# Editing a nanobody against YdiV

The starting design is a 119-residue nanobody (VHH) modelled against the anti-FlhC(2)FlhD(4) factor YdiV from Gammaproteobacteria. All structures and binding outcomes here are computed predictions, with nothing measured.

Target sequence: MELLKLHPSLVRNIEKRTENQLLVQSLVEACAGTPTQVYATGVRSRGEWQTLIKRGVAGGQGDFFASSQPLDTNVKKYSQRYSV

Starting nanobody: ELQLVESGGGLVQAGGSLTVSCAASGDGVGRATLGWSRQAPGKERELVAEIDAGGSTIYADTVKGRFTISRDNAKNTLYLQMNSLKPEDTAMYYCAAVLTVGDYARVHWGQGTQVTVSG

Co-folded model of the target and the binder:
């Protein structure tokens, strides 16, 4: 499996940046049917995450996922909420 | 590895009802946020509804009051009850699951089931 990682600068405030959304969608479409998956980095907010999922990214990484967890480290990681 | 299989799509008349289902299998399904998105020809995919592991739900404004998302954790099955269907609801409906470990999240999609609303 190969990953195409989206740089945080592309991801930042992507819900408000139509040109970045179109670029992400084009990358996802170009990778469709290949072993390459598009993966976002630097995800900081729910709005960014929801937009990335809408455009077809296979996954994401960033402070949004860690900062939404409860105080107990192990429980925090499993109780985090997400939008599809 | 999560697998998602949608079923229950079909042709229905405007004003009618339909339930679509998503059978989920694999480790971590009970922890996942599950949801439905849809895509009509020539349109962007849009979120329809989601339900987290604790049962909290979110709906798109275009379906509030008409659609109900639910999950049966014993059967690992996600449902979307669609009432008062309109031609505008015609789309391919996709089941999704988001699993997180640490600061990583992965999205898993099903193949989709077609819902067509006539009249």
């Amino acid at each position: 499996m190969e990953l195409l990682k989206l740089h945080p600068s592309l991801v930042r405030n992507i819900e408000k940046r139509t040109e970045n959304q179109l670029l992400v969608q084009s990358l996802v479409e170009a990778c469709a049917g290949t072993p390459t998956q598009v993966y976002a980095t630097g995800v900081r907010s729910r709005g960014e995450w929801q937009t990335l999922i809408k455009r077809g990214v296979a996954g994401g990484q960033g402070d949004f996922f860690a900062s939404s967890q409860p105080l107990d480290t192990n429980v925090k990681k499993y109780s985090q909420r997400y939008s599809v | 590895e999560l697998q998602l299989v949608e079923s229950g799509g079909g042709l229905v008349q405007a004003g009618g009802s339909l339930t679509v289902s998503c059978a989920a299998s694999g480790d971590g399904v009970g922890r996942a946020t599950l949801g439905w998105s849809r895509q009509a020809p020539g349109k962007e995919r849009e979120l329809v509804a989601e339900i987290d592991a604790g049962g909290s739900t979110i709906y798109a404004d275009t379906v509030k009051g008409r659609f109900t998302i639910s999950r049966d954790n014993a059967k690992n099955t996600l449902y979307l009850q669609m009432n008062s269907l309109k031609p505008e609801d015609t789309a391919m409906y996709y089941c999704a699951a988001v699993l997180t470990v640490g600061d990583y999240a992965r999205v898993h999609w099903g193949q989709g089931t077609q819902v067509t609303v006539s009249g």

Numbering runs sequentially along each chain shown, rather than by an antibody scheme.

The nanobody's CDR3 loop lies along the target much like an added strand, with the backbones of Asp103, Ala105 and Val107 hydrogen-bonded to those of target Gly62, Gly60 and Ala58, respectively. Binder Val98, Thr100, Ala105 and Val107 cover a hydrophobic patch around target Trp49 and Phe65. Binder Asp103, Tyr104 and Arg106 meet the more polar target residues Gln61, Tyr39 and Gln37. From the framework, Glu44 forms salt bridges with target Lys54 and Arg55, and Trp109 rests on target Ile53.

Each mutant is made from the running best and compared with it.

## Tyr104His

Tyr104His, in CDR3, makes the nanobody more likely to bind, by the model. The tyrosine lies against target Tyr39 and Gln61. The smaller histidine keeps the Gln61 contact and hydrogen-bonds to Tyr39 as the pose shifts, which may suit this partly polar surface. This mutant becomes the running best.

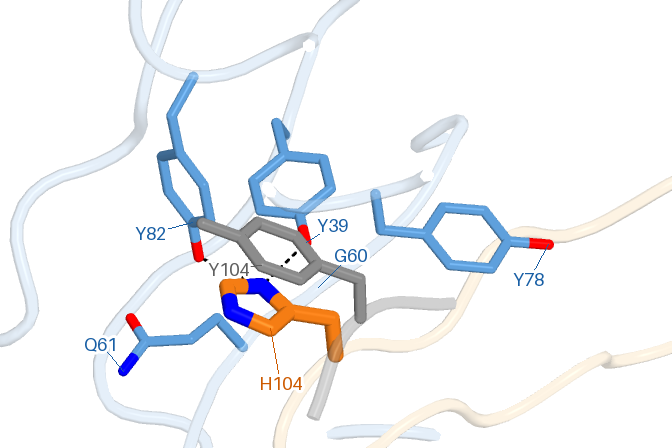
Tyr104His, with the old side chain gray, the new one orange, and target residues including Tyr39 and Gln61 blue. The close-ups each come from a single predicted structure, whose polar contacts are dashed; the text counts only contacts that most of the models share.

## Leu99Glu + Asp103Gly + Val107Leu

With Leu99Glu + Asp103Gly + Val107Leu, all in CDR3, predicted binding is less likely. Position 99 has no steady contact either way. Gly103 loses the backbone bond to target Gly62, and binder Thr100 leaves target Phe65. Leu107 keeps its backbone bond but trades packing on target Trp49 and Ala58 for Ile53. Glycine may loosen the loop, though its effect is not isolated.

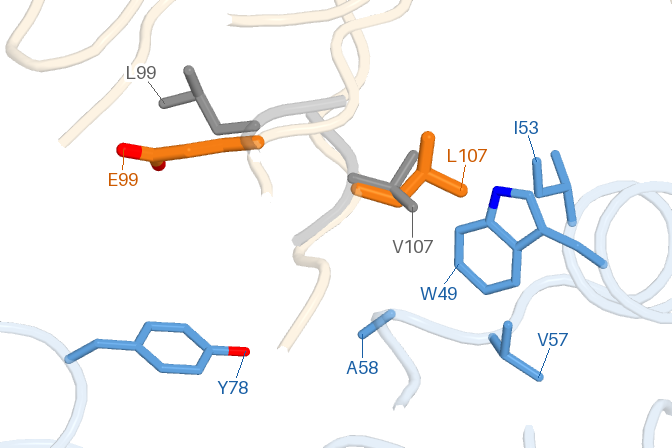
Val107Leu and Leu99Glu, with target Trp49, Ile53, Ala58 and Tyr78.

## Thr100His + Arg106Leu

The model finds Thr100His + Arg106Leu far less likely to bind. Histidine retains threonine's contact with target Phe65. Leucine cannot replace arginine's hydrogen bond to target Gln37 and only grazes Tyr39, Ala58 and Gly59 in a shifted pose. Either the lost bond or the extra bulk at 100 could be responsible.

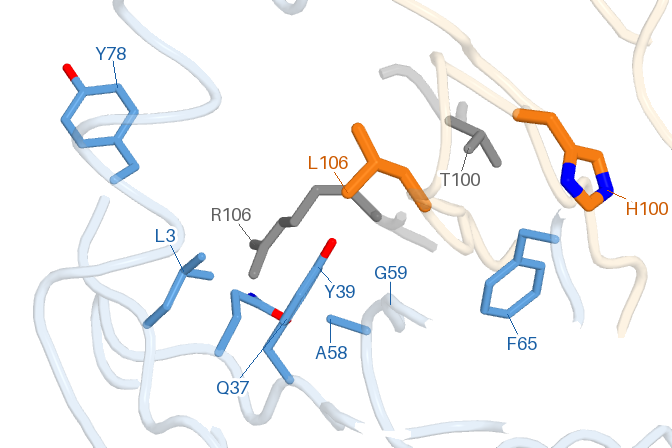
Arg106Leu and Thr100His, with target Gln37, Tyr39 and Phe65.

## Ser56Phe

Ser56Phe leaves the modelled chance of binding about the same. Neither side chain at this CDR2 position holds a target contact. Binder Arg106 gains a hydrogen bond to the backbone of target Ala58, without evident benefit, and the edit is not kept.

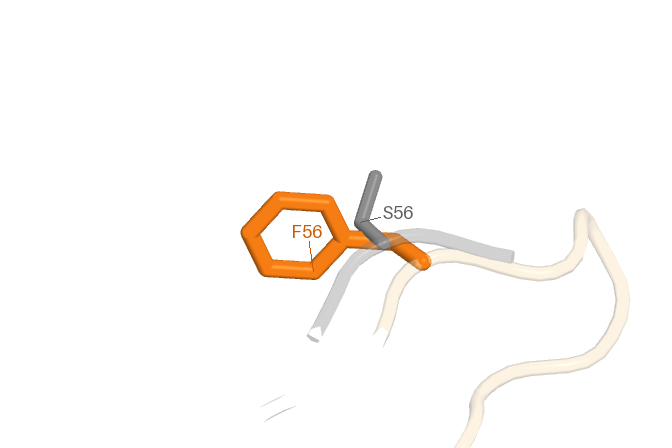
Ser56Phe, with no target residue near enough to draw.

## Val107Tyr

Val107Tyr is far less likely to bind, by the model. Tyrosine keeps the backbone bond to target Ala58 and the contact with Trp49, but now packs against Ile53 instead of Ala58. The pose moves and binder Trp109 loses its own contact with Ile53, suggesting that the new ring displaces it.

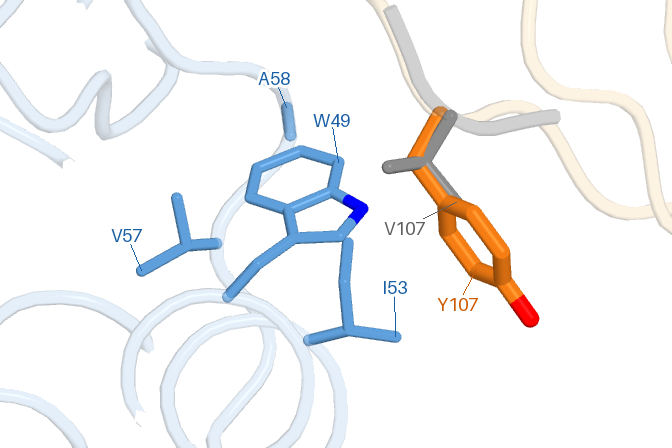
Val107Tyr beside target Trp49, Ile53, Val57 and Ala58.

## Ala105Tyr

After Ala105Tyr, predicted binding is far less likely. Alanine tucks its methyl group against target Trp49 and Phe65 while its backbone bonds to Gly60. The mutant has no reliable pose, so its contacts are unknown. Probably a ring cannot fit where the two backbones run so close.

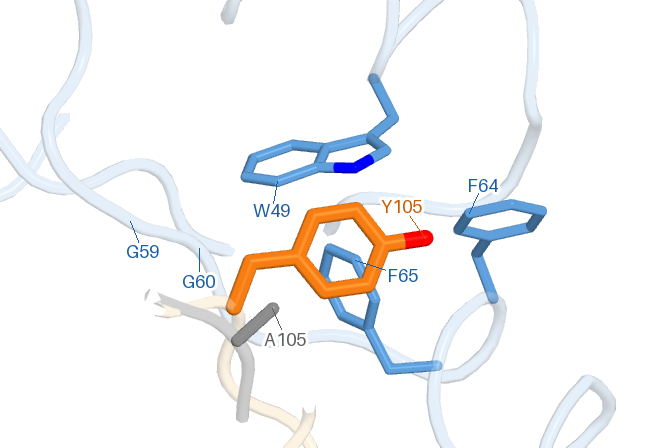
Ala105Tyr laid onto the earlier pose, with target Trp49, Gly60 and Phe65.

## Leu99Phe + Asp103Arg

Leu99Phe + Asp103Arg lowers the modelled likelihood of binding. Position 99 still finds no steady partner. Arg103 keeps the backbone bond to target Gly62, packs there and on Asp63, and forms a salt bridge with Asp63. Meanwhile binder Arg106 loses its bond to target Gln37, so the new charge pair may come at a cost elsewhere.

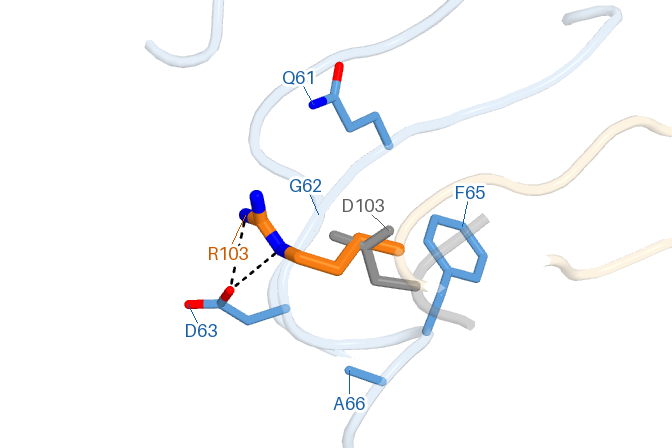
Asp103Arg near target Gln61, Gly62 and Asp63.

## His104Phe

By the model, His104Phe is less likely to bind. Phenylalanine still touches target Gln61, but its ring has no polar atom to hydrogen-bond with Tyr39. This suggests that position 104 benefits from engaging both residues.

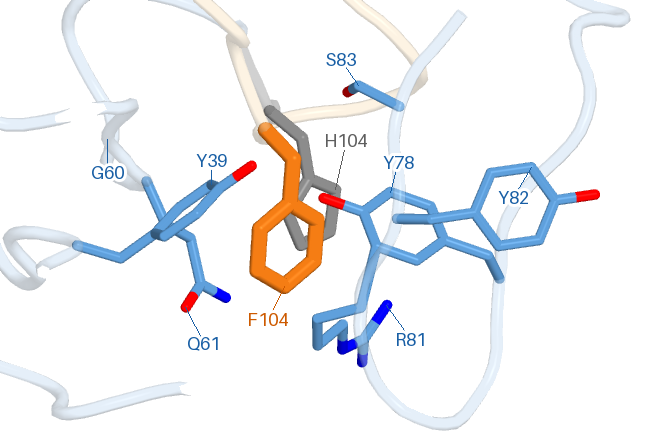
His104Phe with target Tyr39, Gly60 and Gln61.

## Gly102Tyr

Gly102Tyr is about as likely to bind as the running best, by the model. Glycine at this CDR3 position only brushes the target, whereas tyrosine packs against target Ala66 and Lys77 and makes a backbone bond to Ala66. The contacts do not explain why nothing is gained. Gly102 stays.

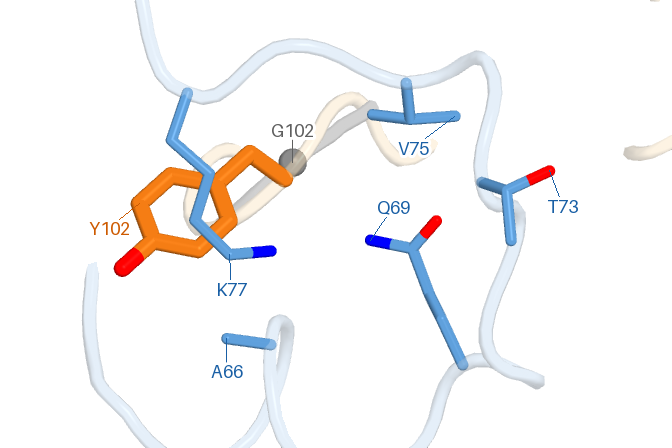
Gly102Tyr with target Ala66, Gln69 and Lys77.

## Ser56Phe + His104Trp + Val107Leu

Together, Ser56Phe + His104Trp + Val107Leu make predicted binding more likely. Phe56 has no steady contact. Trp104 gives up the hydrogen bond to target Tyr39 but spreads across Lys5, Tyr39 and Gln61. Leu107 moves its packing from target Trp49 and Ala58 to Ile53, keeping its backbone bond.

In the shifted pose, binder Ala105 leaves target Trp49, and binder Asp103 nears the like-charged target Asp63. The new packing plausibly outweighs these costs, though no edit can take sole credit. All three enter the running best.

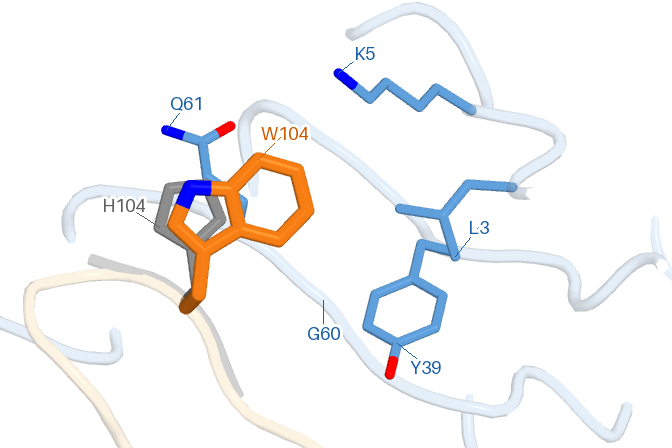
His104Trp, the old binder laid onto the new pose, with target Lys5, Tyr39 and Gln61.

## Glu50Gln + Gly55Asp + Asp103Met

The model makes Glu50Gln + Gly55Asp + Asp103Met far less likely to bind. In CDR2, neutral Gln50 loses the salt bridge to target Arg46 and instead meets Tyr82, Ser83 and Val84, while position 55 stays free. Met103 keeps its backbone bond but exchanges contact with target Gln61 for packing on Gly62 and Asp63. Binder Glu44 also loses target Lys54, and binder Ile58 loses Arg46. Weakened pairing with this positively charged helix is a plausible cause.

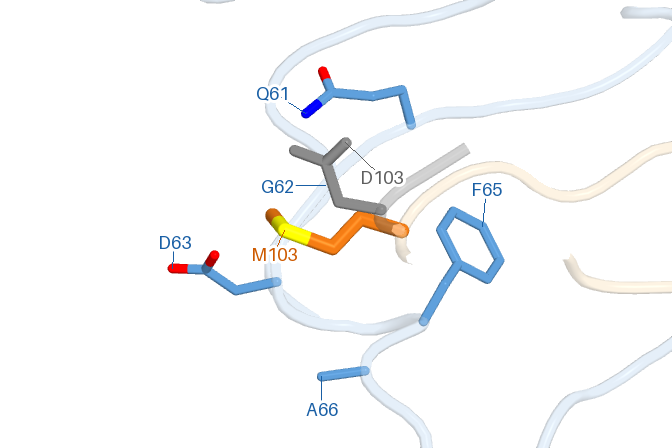
Asp103Met near target Gln61, Gly62 and Asp63.

## Phe56Ser

Reverting with Phe56Ser makes no real difference to predicted binding. The pose shifts, but neither residue steadily touches the target. The earlier gain therefore probably comes from position 104, 107 or both. The running best retains Phe56.

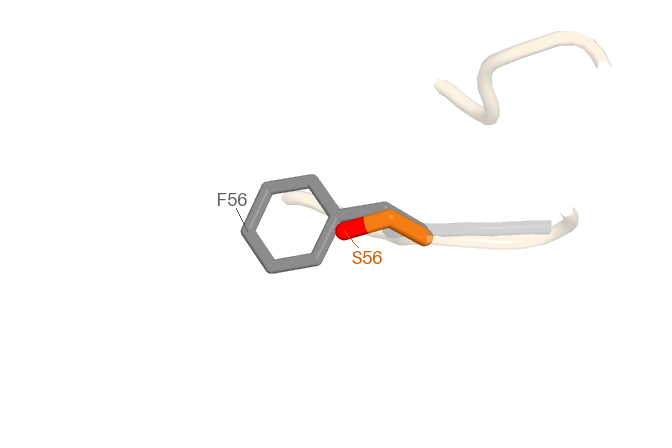
Phe56Ser, the old binder laid onto the new pose, with no target residue in range.

## Phe56Asp + Arg106Trp

Binding becomes far less likely in the model with Phe56Asp + Arg106Trp. Position 56 remains out of contact. Arg106 by now only skims target Tyr39, Ala58 and Gly59, while tryptophan presses on Met1 and Tyr39 in an altered pose. Its bulk may disturb the paired backbones, although the added charge at 56 cannot be excluded.

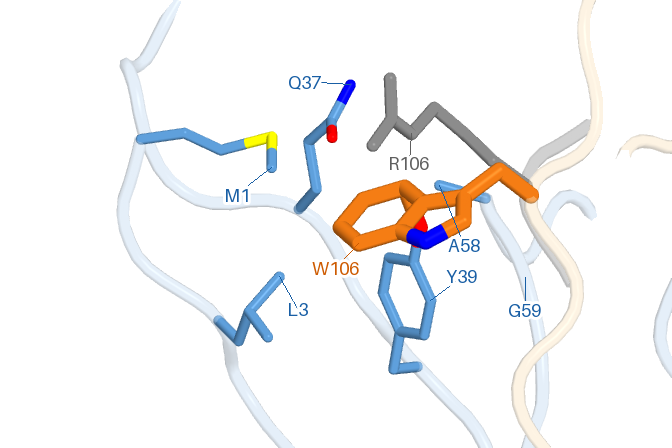
Arg106Trp with target Met1, Gln37 and Tyr39.

## Ala53Ser + Arg106His

Ala53Ser + Arg106His is more likely to bind, by the model. Binder position 53, in CDR2, has no steady contact before or after. His106 turns arginine's glancing touch on target Tyr39 into packing and a hydrogen bond. As the pose adjusts, binder Trp104 also reaches target Thr41 and Gly60, while Thr100 leaves target Phe65 and Asp103 loses its hydrogen bonds to target Gln61 and Gly62. The compact polar ring seems the likelier contributor, but it is not tested alone. Both edits are carried forward.

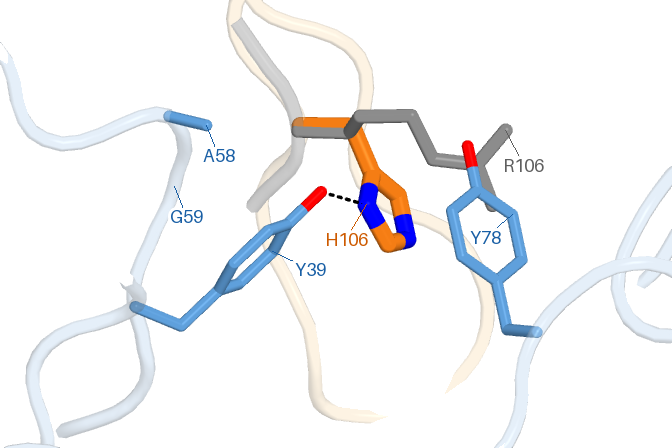
Arg106His, the old binder laid onto the new pose, with target Tyr39, Ala58 and Gly59.

## Ile58Leu + Asp103Glu + His106Pro

The predicted chance of binding falls with Ile58Leu + Asp103Glu + His106Pro. The first two edits preserve packing on target Arg46 and Gln61, respectively. Proline loses the hold on target Tyr39 and generally fits poorly in strands. The pose shifts, with binder Val98 gaining target Phe65 and Trp104 losing target Gly60. Proline is the main suspect, though unproven.

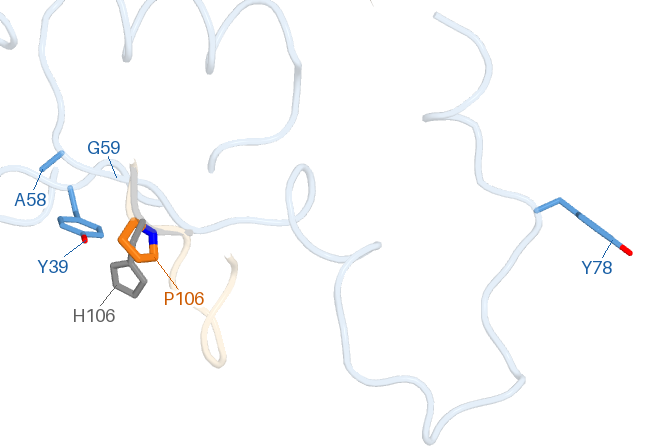
His106Pro with target Tyr39, Ala58 and Gly59.

## His106Ile

His106Ile alone leaves the nanobody less likely to bind, by the model. Isoleucine's side chain cannot hydrogen-bond and scarcely reaches target Tyr39 in the shifted pose. This supports the inference that histidine's interaction with Tyr39 matters.

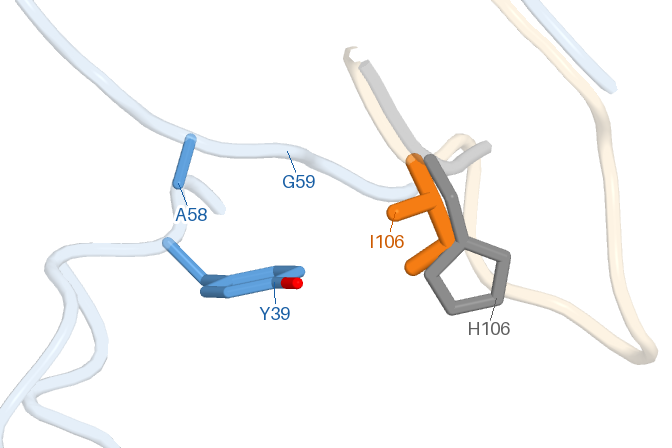
His106Ile, the old binder laid onto the new pose, with target Tyr39, Ala58 and Gly59.

## Leu107Trp

With Leu107Trp, modelled binding is far less likely. Leucine sits against target Ile53 and Ala58. Tryptophan adds Trp49, Val57, Gly59 and Phe65, and hydrogen-bonds to the Val57 backbone. But the pose shifts, binder Glu50 and Ile58 lose target Arg46, and Asp103 loses target Gln61. As with tyrosine here, a large ring seems to gain local contacts at its neighbours' expense.

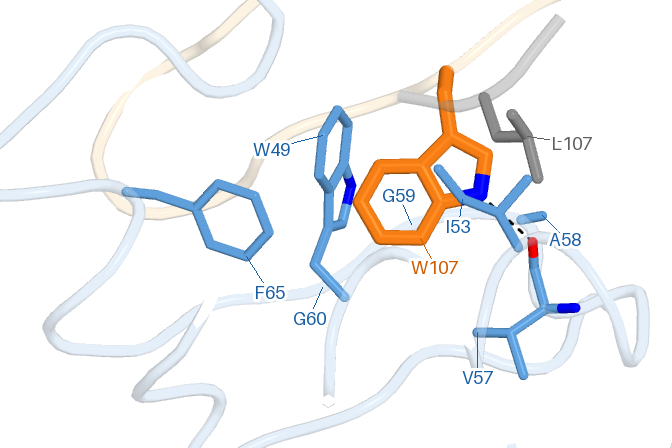
Leu107Trp among target Trp49, Ile53, Val57 and Phe65.

## Arg31Met + Gly102Leu + Ala105Gln

Arg31Met + Gly102Leu + Ala105Gln is predicted to be far less likely to bind. Positions 31, in CDR1, and 102 lack steady contacts before and after. Gln105 keeps the backbone bond to target Gly60 and the Phe65 contact, and adds packing on Gly60. The pose moves and binder Asp103 leaves target Gln61. A longer, polar side chain may fit this tight hydrophobic site poorly.

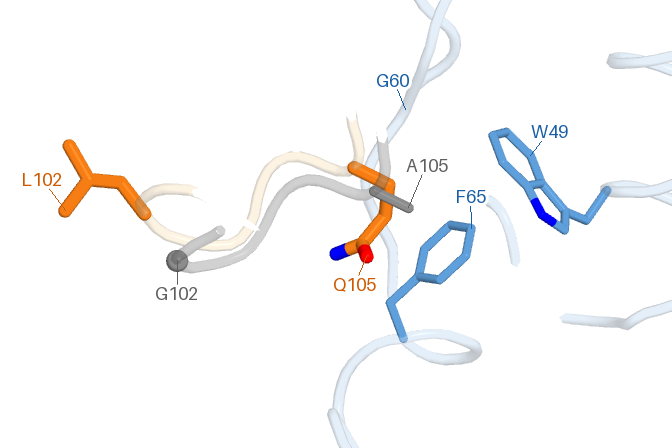
Ala105Gln and Gly102Leu, with target Trp49, Gly60 and Phe65.

## Arg31Tyr + Asp103Glu + Ala105Thr

The model rates Arg31Tyr + Asp103Glu + Ala105Thr less likely to bind. Tyr31 gains a contact with target Tyr78, Glu103 only brushes target Gln61, and Thr105 adds target Tyr82 to alanine's contacts. In the shifted pose, binder Asp27 pairs with target Lys76 and Glu50 reaches target Ser83 and Val84. However, binder Ile58 and Trp109 lose target Arg46 and Ile53. Contacts near the target's C-terminus may not repay those lost on the helix.

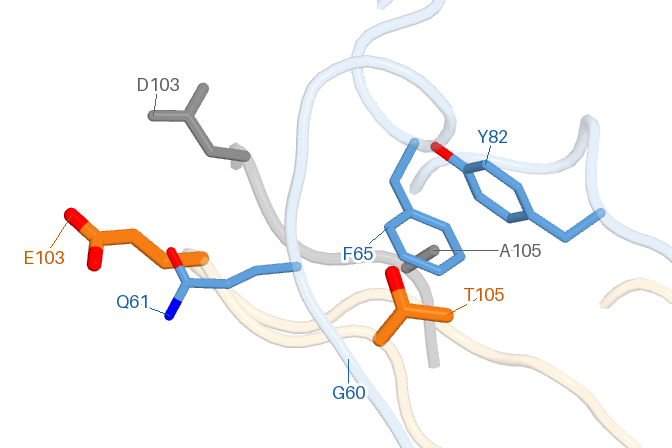
Ala105Thr and Asp103Glu, with target Gly60, Gln61, Phe65 and Tyr82.

## The final design

The best design overall carries Ala53Ser + Ser56Phe + Tyr104Trp + Arg106His + Val107Leu. By the model, it is far more likely to bind than the start, and its interface is confidently predicted.

Final sequence: ELQLVESGGGLVQAGGSLTVSCAASGDGVGRATLGWSRQAPGKERELVAEIDSGGFTIYADTVKGRFTISRDNAKNTLYLQMNSLKPEDTAMYYCAAVLTVGDWAHLHWGQGTQVTVSG

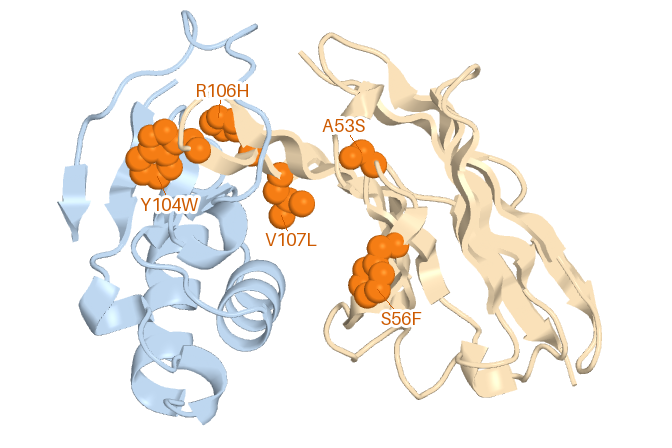
The final complex, with the target pale blue, the binder pale orange and side chains that differ from the start as orange spheres.

## What YdiV wants from a binder

The predictions favor an interface carried by binder residues 104 to 107, with backbone bonds to target Gly60 and Ala58. Position 104 does best with a ring that engages both target Tyr39 and Gln61, tryptophan in the final design. Position 105 favors a small alanine against target Phe65. Position 106 favors histidine, which both packs against and hydrogen-bonds to target Tyr39. Position 107 suits a moderate aliphatic side chain such as leucine, beside target Ile53.

They also favor keeping hold of the target's helix, with acidic binder Glu44 and Glu50 opposite Arg55 and Arg46. Binder Leu47, Ile58, Val98 and Trp109 supply packing on target Gln50, Arg46, Trp49 and Ile53, respectively.

The predictions argue against enlarging position 105, placing large aromatics at 107, or replacing histidine at 106 with a nonpolar residue. Swapping serine and phenylalanine at 56 matters little. Added contacts alone are a poor guide, because several mutants gain them while losing others and are predicted to be less likely to bind.